Biochemist: Our nanobody covers a mostly helical surface on an MmcQ-like protein from Jiulongibacter sediminis.

The target is MMTFDEIRTFCLSLENVIEKPHFDRTAFRSKRIFLTHIPETYHINVKLTPKDQDLFSLPNKSVIYPVTNKWGLQGWTTIEFNQLDDETLIQIIETAYQIAST

The starting binder is QVQLQESGGGLVQAGGSLRLSCAASGRTADISAMAWFRQTPGKEREFVAAITWRNGEPLYADSVKGRLTISRGNAKNTVSLQMNVLKPDDTAVYYCAAIARVRGRYHRYWGQGTQVTVSS

Structure prediction before any mutation:
Amino acid sequence: MMTFDEIRTFCLSLENVIEKPHFDRTAFRSKRIFLTHIPETYHINVKLTPKDQDLFSLPNKSVIYPVTNKWGLQGWTTIEFNQLDDETLIQIIETAYQIAST
Amino acid sequence: QVQLQESGGGLVQAGGSLRLSCAASGRTADISAMAWFRQTPGKEREFVAAITWRNGEPLYADSVKGRLTISRGNAKNTVSLQMNVLKPDDTAVYYCAAIARVRGRYHRYWGQGTQVTVSS
């Protein structure tokens, strides 16, 4: 399981990624924002395609699930990162990064 | 696929300094970051510092800000952690970690750890 500092380190290790304030949270952006985090929470929101959102949420909908409302329909996905294995979490974040970089 | 070897741990008096080093070997071509963590018995592993490979930007935990400095070493795929003004609370096993892309996927690798003991 990863802490948010570990998630931050991974995001910043990716090409063309910056961290910036975004309303009430911090955001990571390549061409577009792909990950946000509200401080002191144990979840992140990542932007996936609706297809990838379905694919990644199937095994455990309590840990990986759409954000409520229209943002979730567009692919914004909540991950309870303190309940997910490192390898799967890294894979999902990388997927969001690749989507945001095209 | 990536092996990490820490060195430089030991016993030091409070207020003293230590320099930890970590060398990566094996499939190191696509290391994207290296980091230090620490763990005391009965507690979860705590992030200390990281450095990204692309631009050398350091990141620090608030608890160590201003006292510890992470940097890339002289040797390829090596990082160092300079530890100054050490406190008994810094006593822990210090683990090196690396993030590397292997066969198209990112993985995180861990060293075996080095003991740092700060006596009062």
């Amino acid at each position: 399981m990863m802490t948010f500092d570990e998630i931050r380190t991974f995001c910043l290790s990716l090409e063309n990624v910056i961290e910036k304030p975004h309303f009430d949270r911090t955001a990571f952006r390549s061409k577009r924002i792909f990950l946000t985090h509200i401080p002191e929470t144990y979840h992140i929101n990542v932007k996936l395609t609706p297809k990838d959102q379905d694919l990644f949420s199937l095994p455990n909908k309590s840990v990986i699930y759409p954000v409520t409302n229209k943002w979730g329909l567009q692919g914004w996905t909540t991950i309870e990162f303190n309940q997910l294995d490192d390898e799967t979490l890294i894979q999902i974040i990388e997927t969001a990064y690749q989507i945001a970089s095209t | 696929q990536v092996q990490l070897q820490e060195s430089g741990g030991g016993l030091v008096q409070a207020g003293g300094s230590l320099r930890l080093s970590c060398a990566a070997s094996g499939r190191t071509a696509d290391i994207s970051a290296m980091a230090w963590f620490r763990q005391t018995p009965g507690k979860e592993r705590e992030f200390v510092a990281a450095i990204t490979w692309r631009n050398g930007e350091p990141l620090y935990a608030d608890s160590v800000k201003g006292r510890l400095t992470i940097s890339r070493g002289n040797a390829k795929n090596t990082v160092s952690l300079q530890m100054n003004v050490l406190k008994p609370d810094d006593t822990a096993v210090y683990y090196c970690a690396a993030i590397a892309r292997v066969r198209g996927r990112y993985h995180r690798y861990w060293g075996q750890g080095t003991q740092v003991t700060v006596s009062s």

What makes up that surface?

Structural biologist: The target's helix from D5 to S13, its flanking loops, and a second helical stretch bearing D86, E87, I90 and E94. Numbering is sequential along each chain, with no antibody scheme. All structures and binding effects here are computed predictions, not measurements.

Biochemist: The binder's H107, in CDR3, grazes the target's E87. Should H107->R strengthen or weaken the complex?

Structural biologist: It is predicted to weaken it. Arginine forms a salt bridge with E87, so the contacts don't explain the loss. We keep histidine.

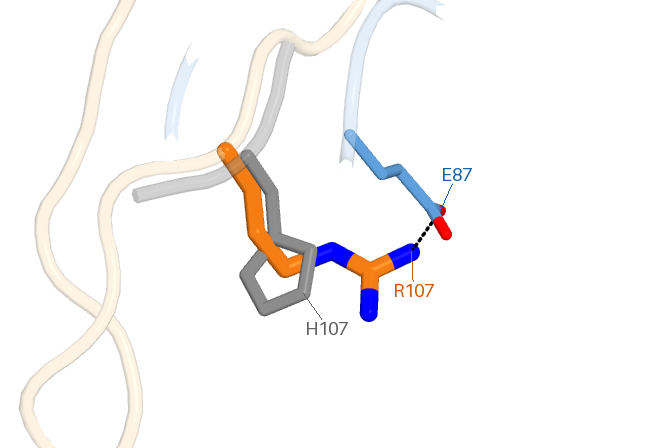
H107->R beside E87, with the old side chain gray, the new one orange and target residues blue. Throughout, dashed lines are the polar contacts of just the one model drawn; the description keeps to bonds found in a majority of the models.

Biochemist: I99, also in CDR3, packs against the target's T9 and F10. Is I99->L better, worse or a tie?

Structural biologist: Worse, by prediction. Leucine keeps F10 but loses T9, and the binder's S32 loses its hydrogen bond to the target's S13. Shape probably matters here as well as hydrophobicity.

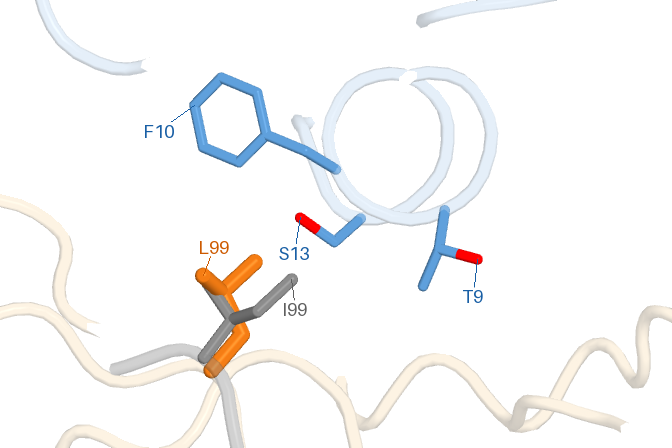
I99->L with the target's T9, F10 and S13.

Biochemist: In CDR3, R105 pairs with the target's E87, while R108 bridges to E6 and D86 and rests against M2. Does combining R105->H and R108->L lose affinity?

Structural biologist: Yes, the predicted loss is large, and the binder has no reliable placement. Removing positive charge opposite acidic residues is a plausible cause, but this mutant can't apportion the blame.

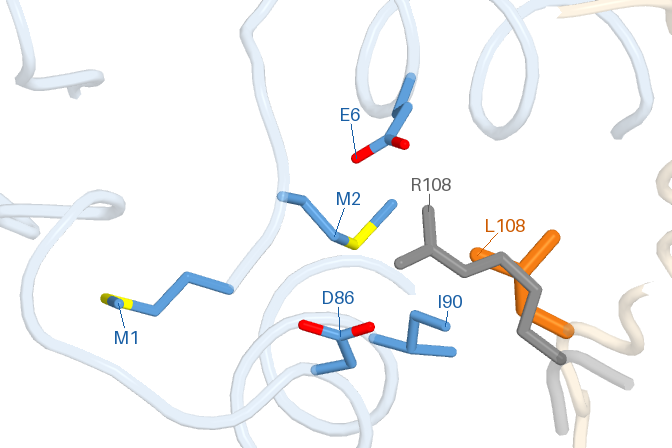
R108->L near the target's M1, M2, E6, D86 and I90.

Biochemist: E57, in CDR2, has no steady contact with the target. Is E57->Q tolerated?

Structural biologist: Yes, and predicted affinity improves. Glutamine only brushes the target's L12, which explains little, though shedding a negative charge may suit this acidic surface. This becomes the working design.

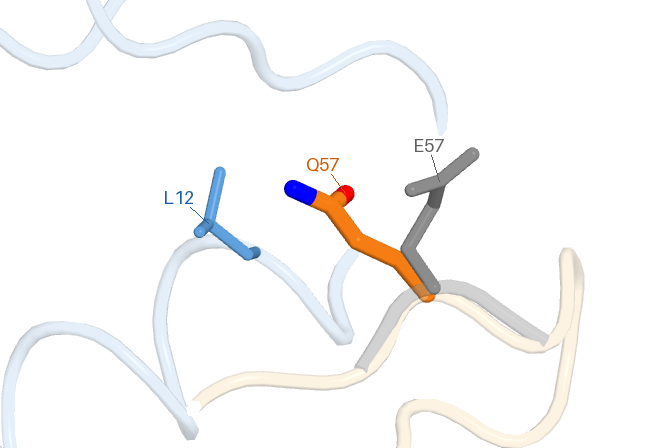
E57->Q beside the target's L12.

Biochemist: R54, in CDR2, hydrogen-bonds to the backbone of the target's L14 and lies against E15. What does R54->K do to the complex?

Structural biologist: Its predicted strength stays about the same. Lysine still lies against E15 and trades the hydrogen bond for a salt bridge with it, apparently an even exchange. Arginine stays.

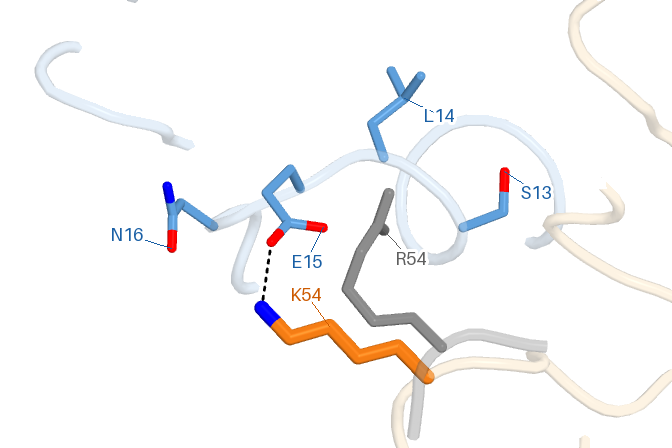
R54->K with the target's S13, L14, E15 and N16.

Biochemist: How would you tag R108->L alone, at the residue bridging to the target's E6 and D86?

Structural biologist: Far worse in the prediction, with no dependable binding geometry. Leucine cannot pair with carboxylates, which is the likely reason. This mutation is damaging enough by itself, so the effect of R105->H remains unknown.

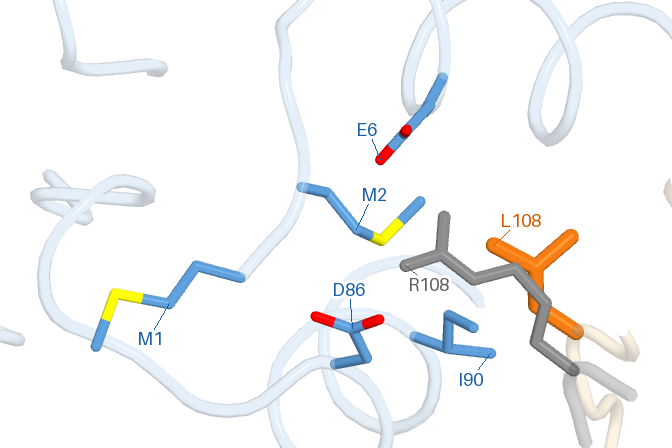
R108->L on its own, with the target's M1, M2, E6, D86 and I90.

Biochemist: Y106, in CDR3, sits against the target's F10, L14, I90 and E94. Does Y106->N cost affinity?

Structural biologist: Yes, heavily, as computed, and the docking becomes uncertain. A small polar amide presumably cannot replace a ring spread over that largely hydrophobic patch.

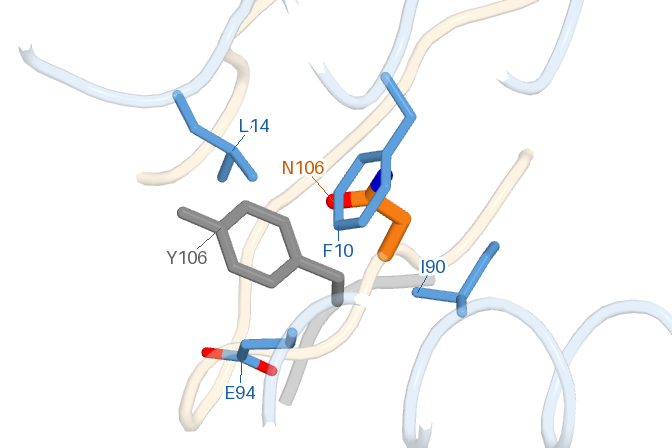
Y106->N laid onto the working design's pose, with the target's F10, L14, I90 and E94.

Biochemist: In the working design, I99 leans on the target's F10. Is I99->K tolerated?

Structural biologist: No, predicted affinity falls sharply and no convincing complex emerges. Lysine would probably bury a charge among nonpolar side chains, so an acidic target need not welcome a cation everywhere.

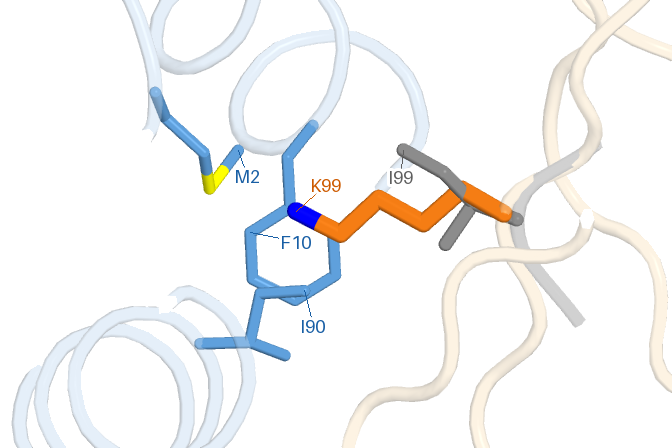
I99->K laid onto the working design's pose, with the target's M2, F10 and I90.

Biochemist: Back to Y106, on the target's F10, L14, I90 and E94. Does Y106->V strengthen or weaken binding?

Structural biologist: It is predicted to weaken it greatly, leaving the binder's position unresolved. Valine is hydrophobic but short. Together with asparagine, it suggests this patch needs tyrosine's reach and broad ring.

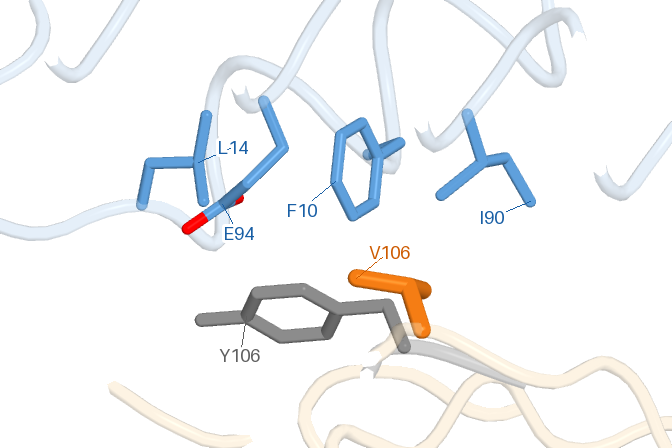
Y106->V with the target's F10, L14, I90 and E94.

Biochemist: And I99->F, where isoleucine touches the target's F10: better, worse or a tie?

Structural biologist: Better, by prediction. Phenylalanine contacts the target's M2, T9, F10 and I90. The binder's H107 also gains a hydrogen bond to E87, while R54 loses its bond to the L14 backbone. The ring seems to fill nonpolar space that isoleucine and leucine leave open. F99 joins Q57 in the working design.

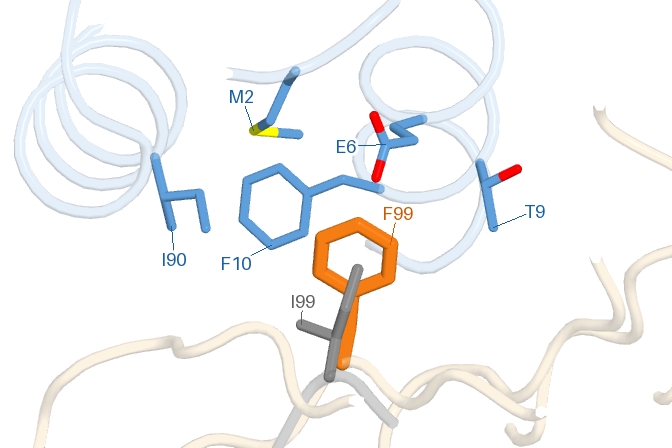
I99->F among the target's M2, E6, T9, F10 and I90.

Biochemist: S32, in CDR1, hydrogen-bonds to the target's S13, and R108 pairs with E6 and D86, also packing against the latter. Do S32->E and R108->Y together lose affinity?

Structural biologist: Yes, a great deal in the prediction, with no trustworthy pose. Tyrosine removes the charge serving those carboxylates, and glutamate adds an acid near an acidic surface. Either or both could be responsible.

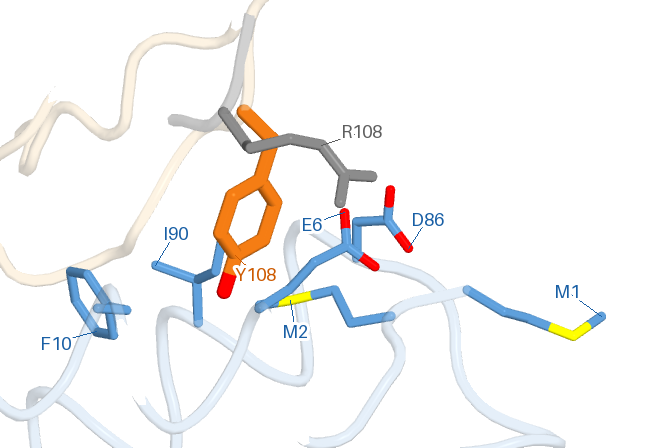
R108->Y laid onto the working design's pose, with the target's M1, M2, E6, F10, D86 and I90.

Biochemist: Is R108->W tolerated at that same contact with the target's E6 and D86?

Structural biologist: No, computed affinity drops steeply, and the binder finds no settled orientation. Tryptophan is bulky and neutral, so size apparently cannot substitute for charge.

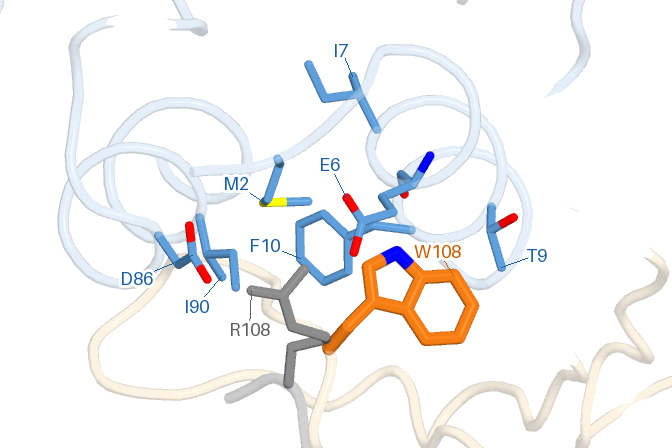
R108->W laid onto the working design's pose, with the target's M2, E6, I7, T9, F10, D86 and I90.

Biochemist: Would R108->K, again facing E6 and D86, strengthen or weaken the complex?

Structural biologist: It is predicted to strengthen it. Lysine preserves the salt bridges to both, supporting the idea that this position needs positive charge. The contacts don't show why it outdoes arginine. We carry K108 forward.

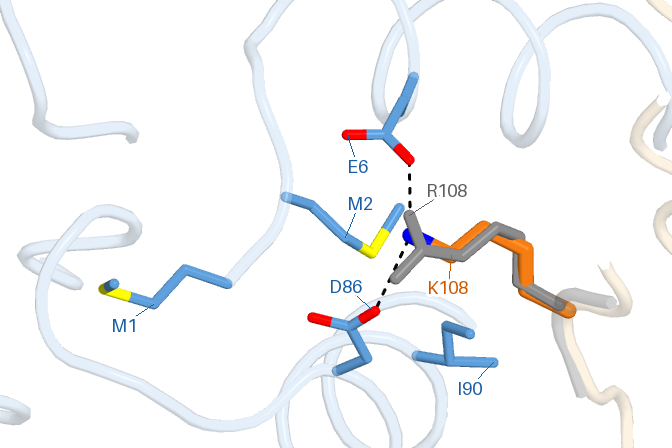
R108->K with the target's M1, M2, E6, D86 and I90.

Biochemist: S32 touches and hydrogen-bonds to the target's S13, while T52, in CDR2, rests on L12 and S13. How do you tag S32->A with T52->I?

Structural biologist: Better, as modelled. Alanine gives up the hydrogen bond and only skims S13, isoleucine keeps threonine's partners, and the binder's F99 now also reaches E6. More nonpolar surface against L12 may help, but neither mutation can be credited separately. Both enter the working design.

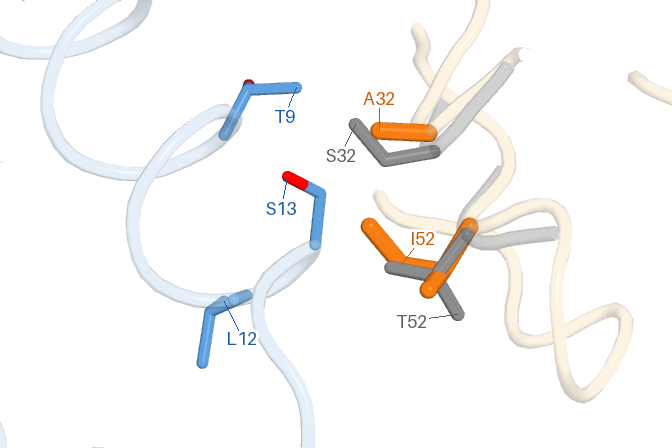
T52->I and S32->A with the target's T9, L12 and S13.

Biochemist: I52 now lies on the target's L12 and S13. Does I52->L lose affinity?

Structural biologist: No, predicted affinity is roughly preserved. Leucine covers the same residues, although the binder's R54 loses its hydrogen bonds to the L12 and L14 backbone. Either aliphatic shape seems to fit, and we keep isoleucine.

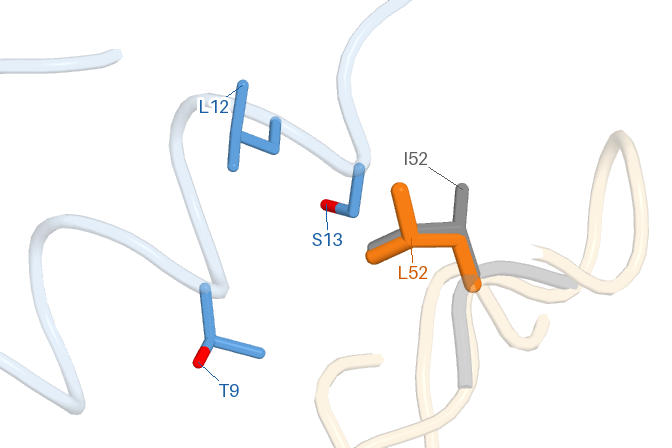
I52->L with the target's T9, L12 and S13.

Biochemist: H107 makes only glancing contact with the target's E87 and I90. Is H107->M tolerated?

Structural biologist: No, predicted affinity falls. Methionine retains just a light touch on I90. Such faint contacts explain little, but both replacements for histidine are longer and more flexible, so its compact ring may suit the loop. Histidine stays.

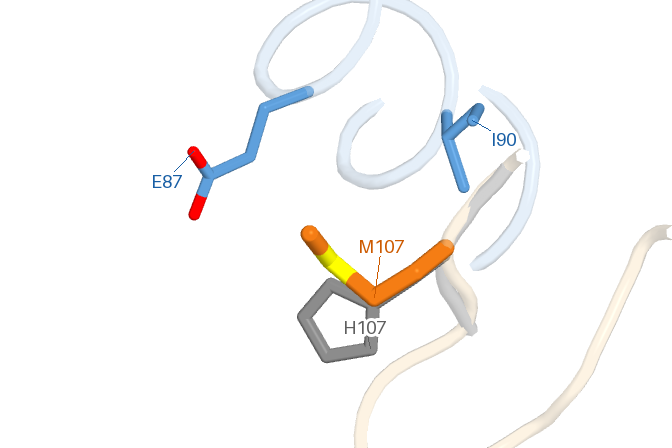
H107->M with the target's E87 and I90.

Biochemist: Which design comes out best overall?

Structural biologist: The one carrying S32->A, T52->I, E57->Q, I99->F and R108->K. It is predicted to bind far better than the start, with a confidently modelled interface.

Its sequence is QVQLQESGGGLVQAGGSLRLSCAASGRTADIAAMAWFRQTPGKEREFVAAIIWRNGQPLYADSVKGRLTISRGNAKNTVSLQMNVLKPDDTAVYYCAAFARVRGRYHKYWGQGTQVTVSS

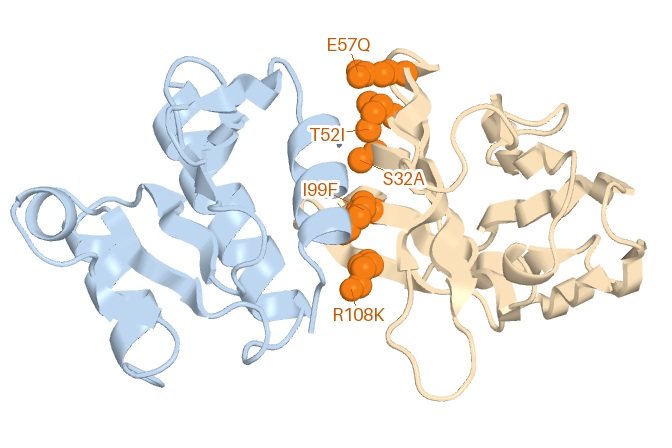
The whole final complex, with the target pale blue, the binder pale orange and side chains that differ from the start as orange spheres.

Biochemist: So what does this target want from a binder?

Structural biologist: The predictions favor aromatic packing beside a well-placed positive charge, both from CDR3. Phenylalanine at binder position 99 and tyrosine at 106 share the target's F10 and cover the surface around it. Position 108 needs a cation, preferably lysine, for the target's E6 and D86.

In CDR2, they favor isoleucine or leucine at 52 against the target's L12, assessed only alongside alanine at 32, with arginine or lysine at 54 near E15 and glutamine over glutamate at 57. The binder's F37, R45, F47 and L59 also contact the target in the final model, but their importance is untested.

The predictions argue against neutral residues at 108, small ones at 106, lysine or leucine at 99, and arginine or methionine at 107, where even a new salt bridge comes with weaker computed binding.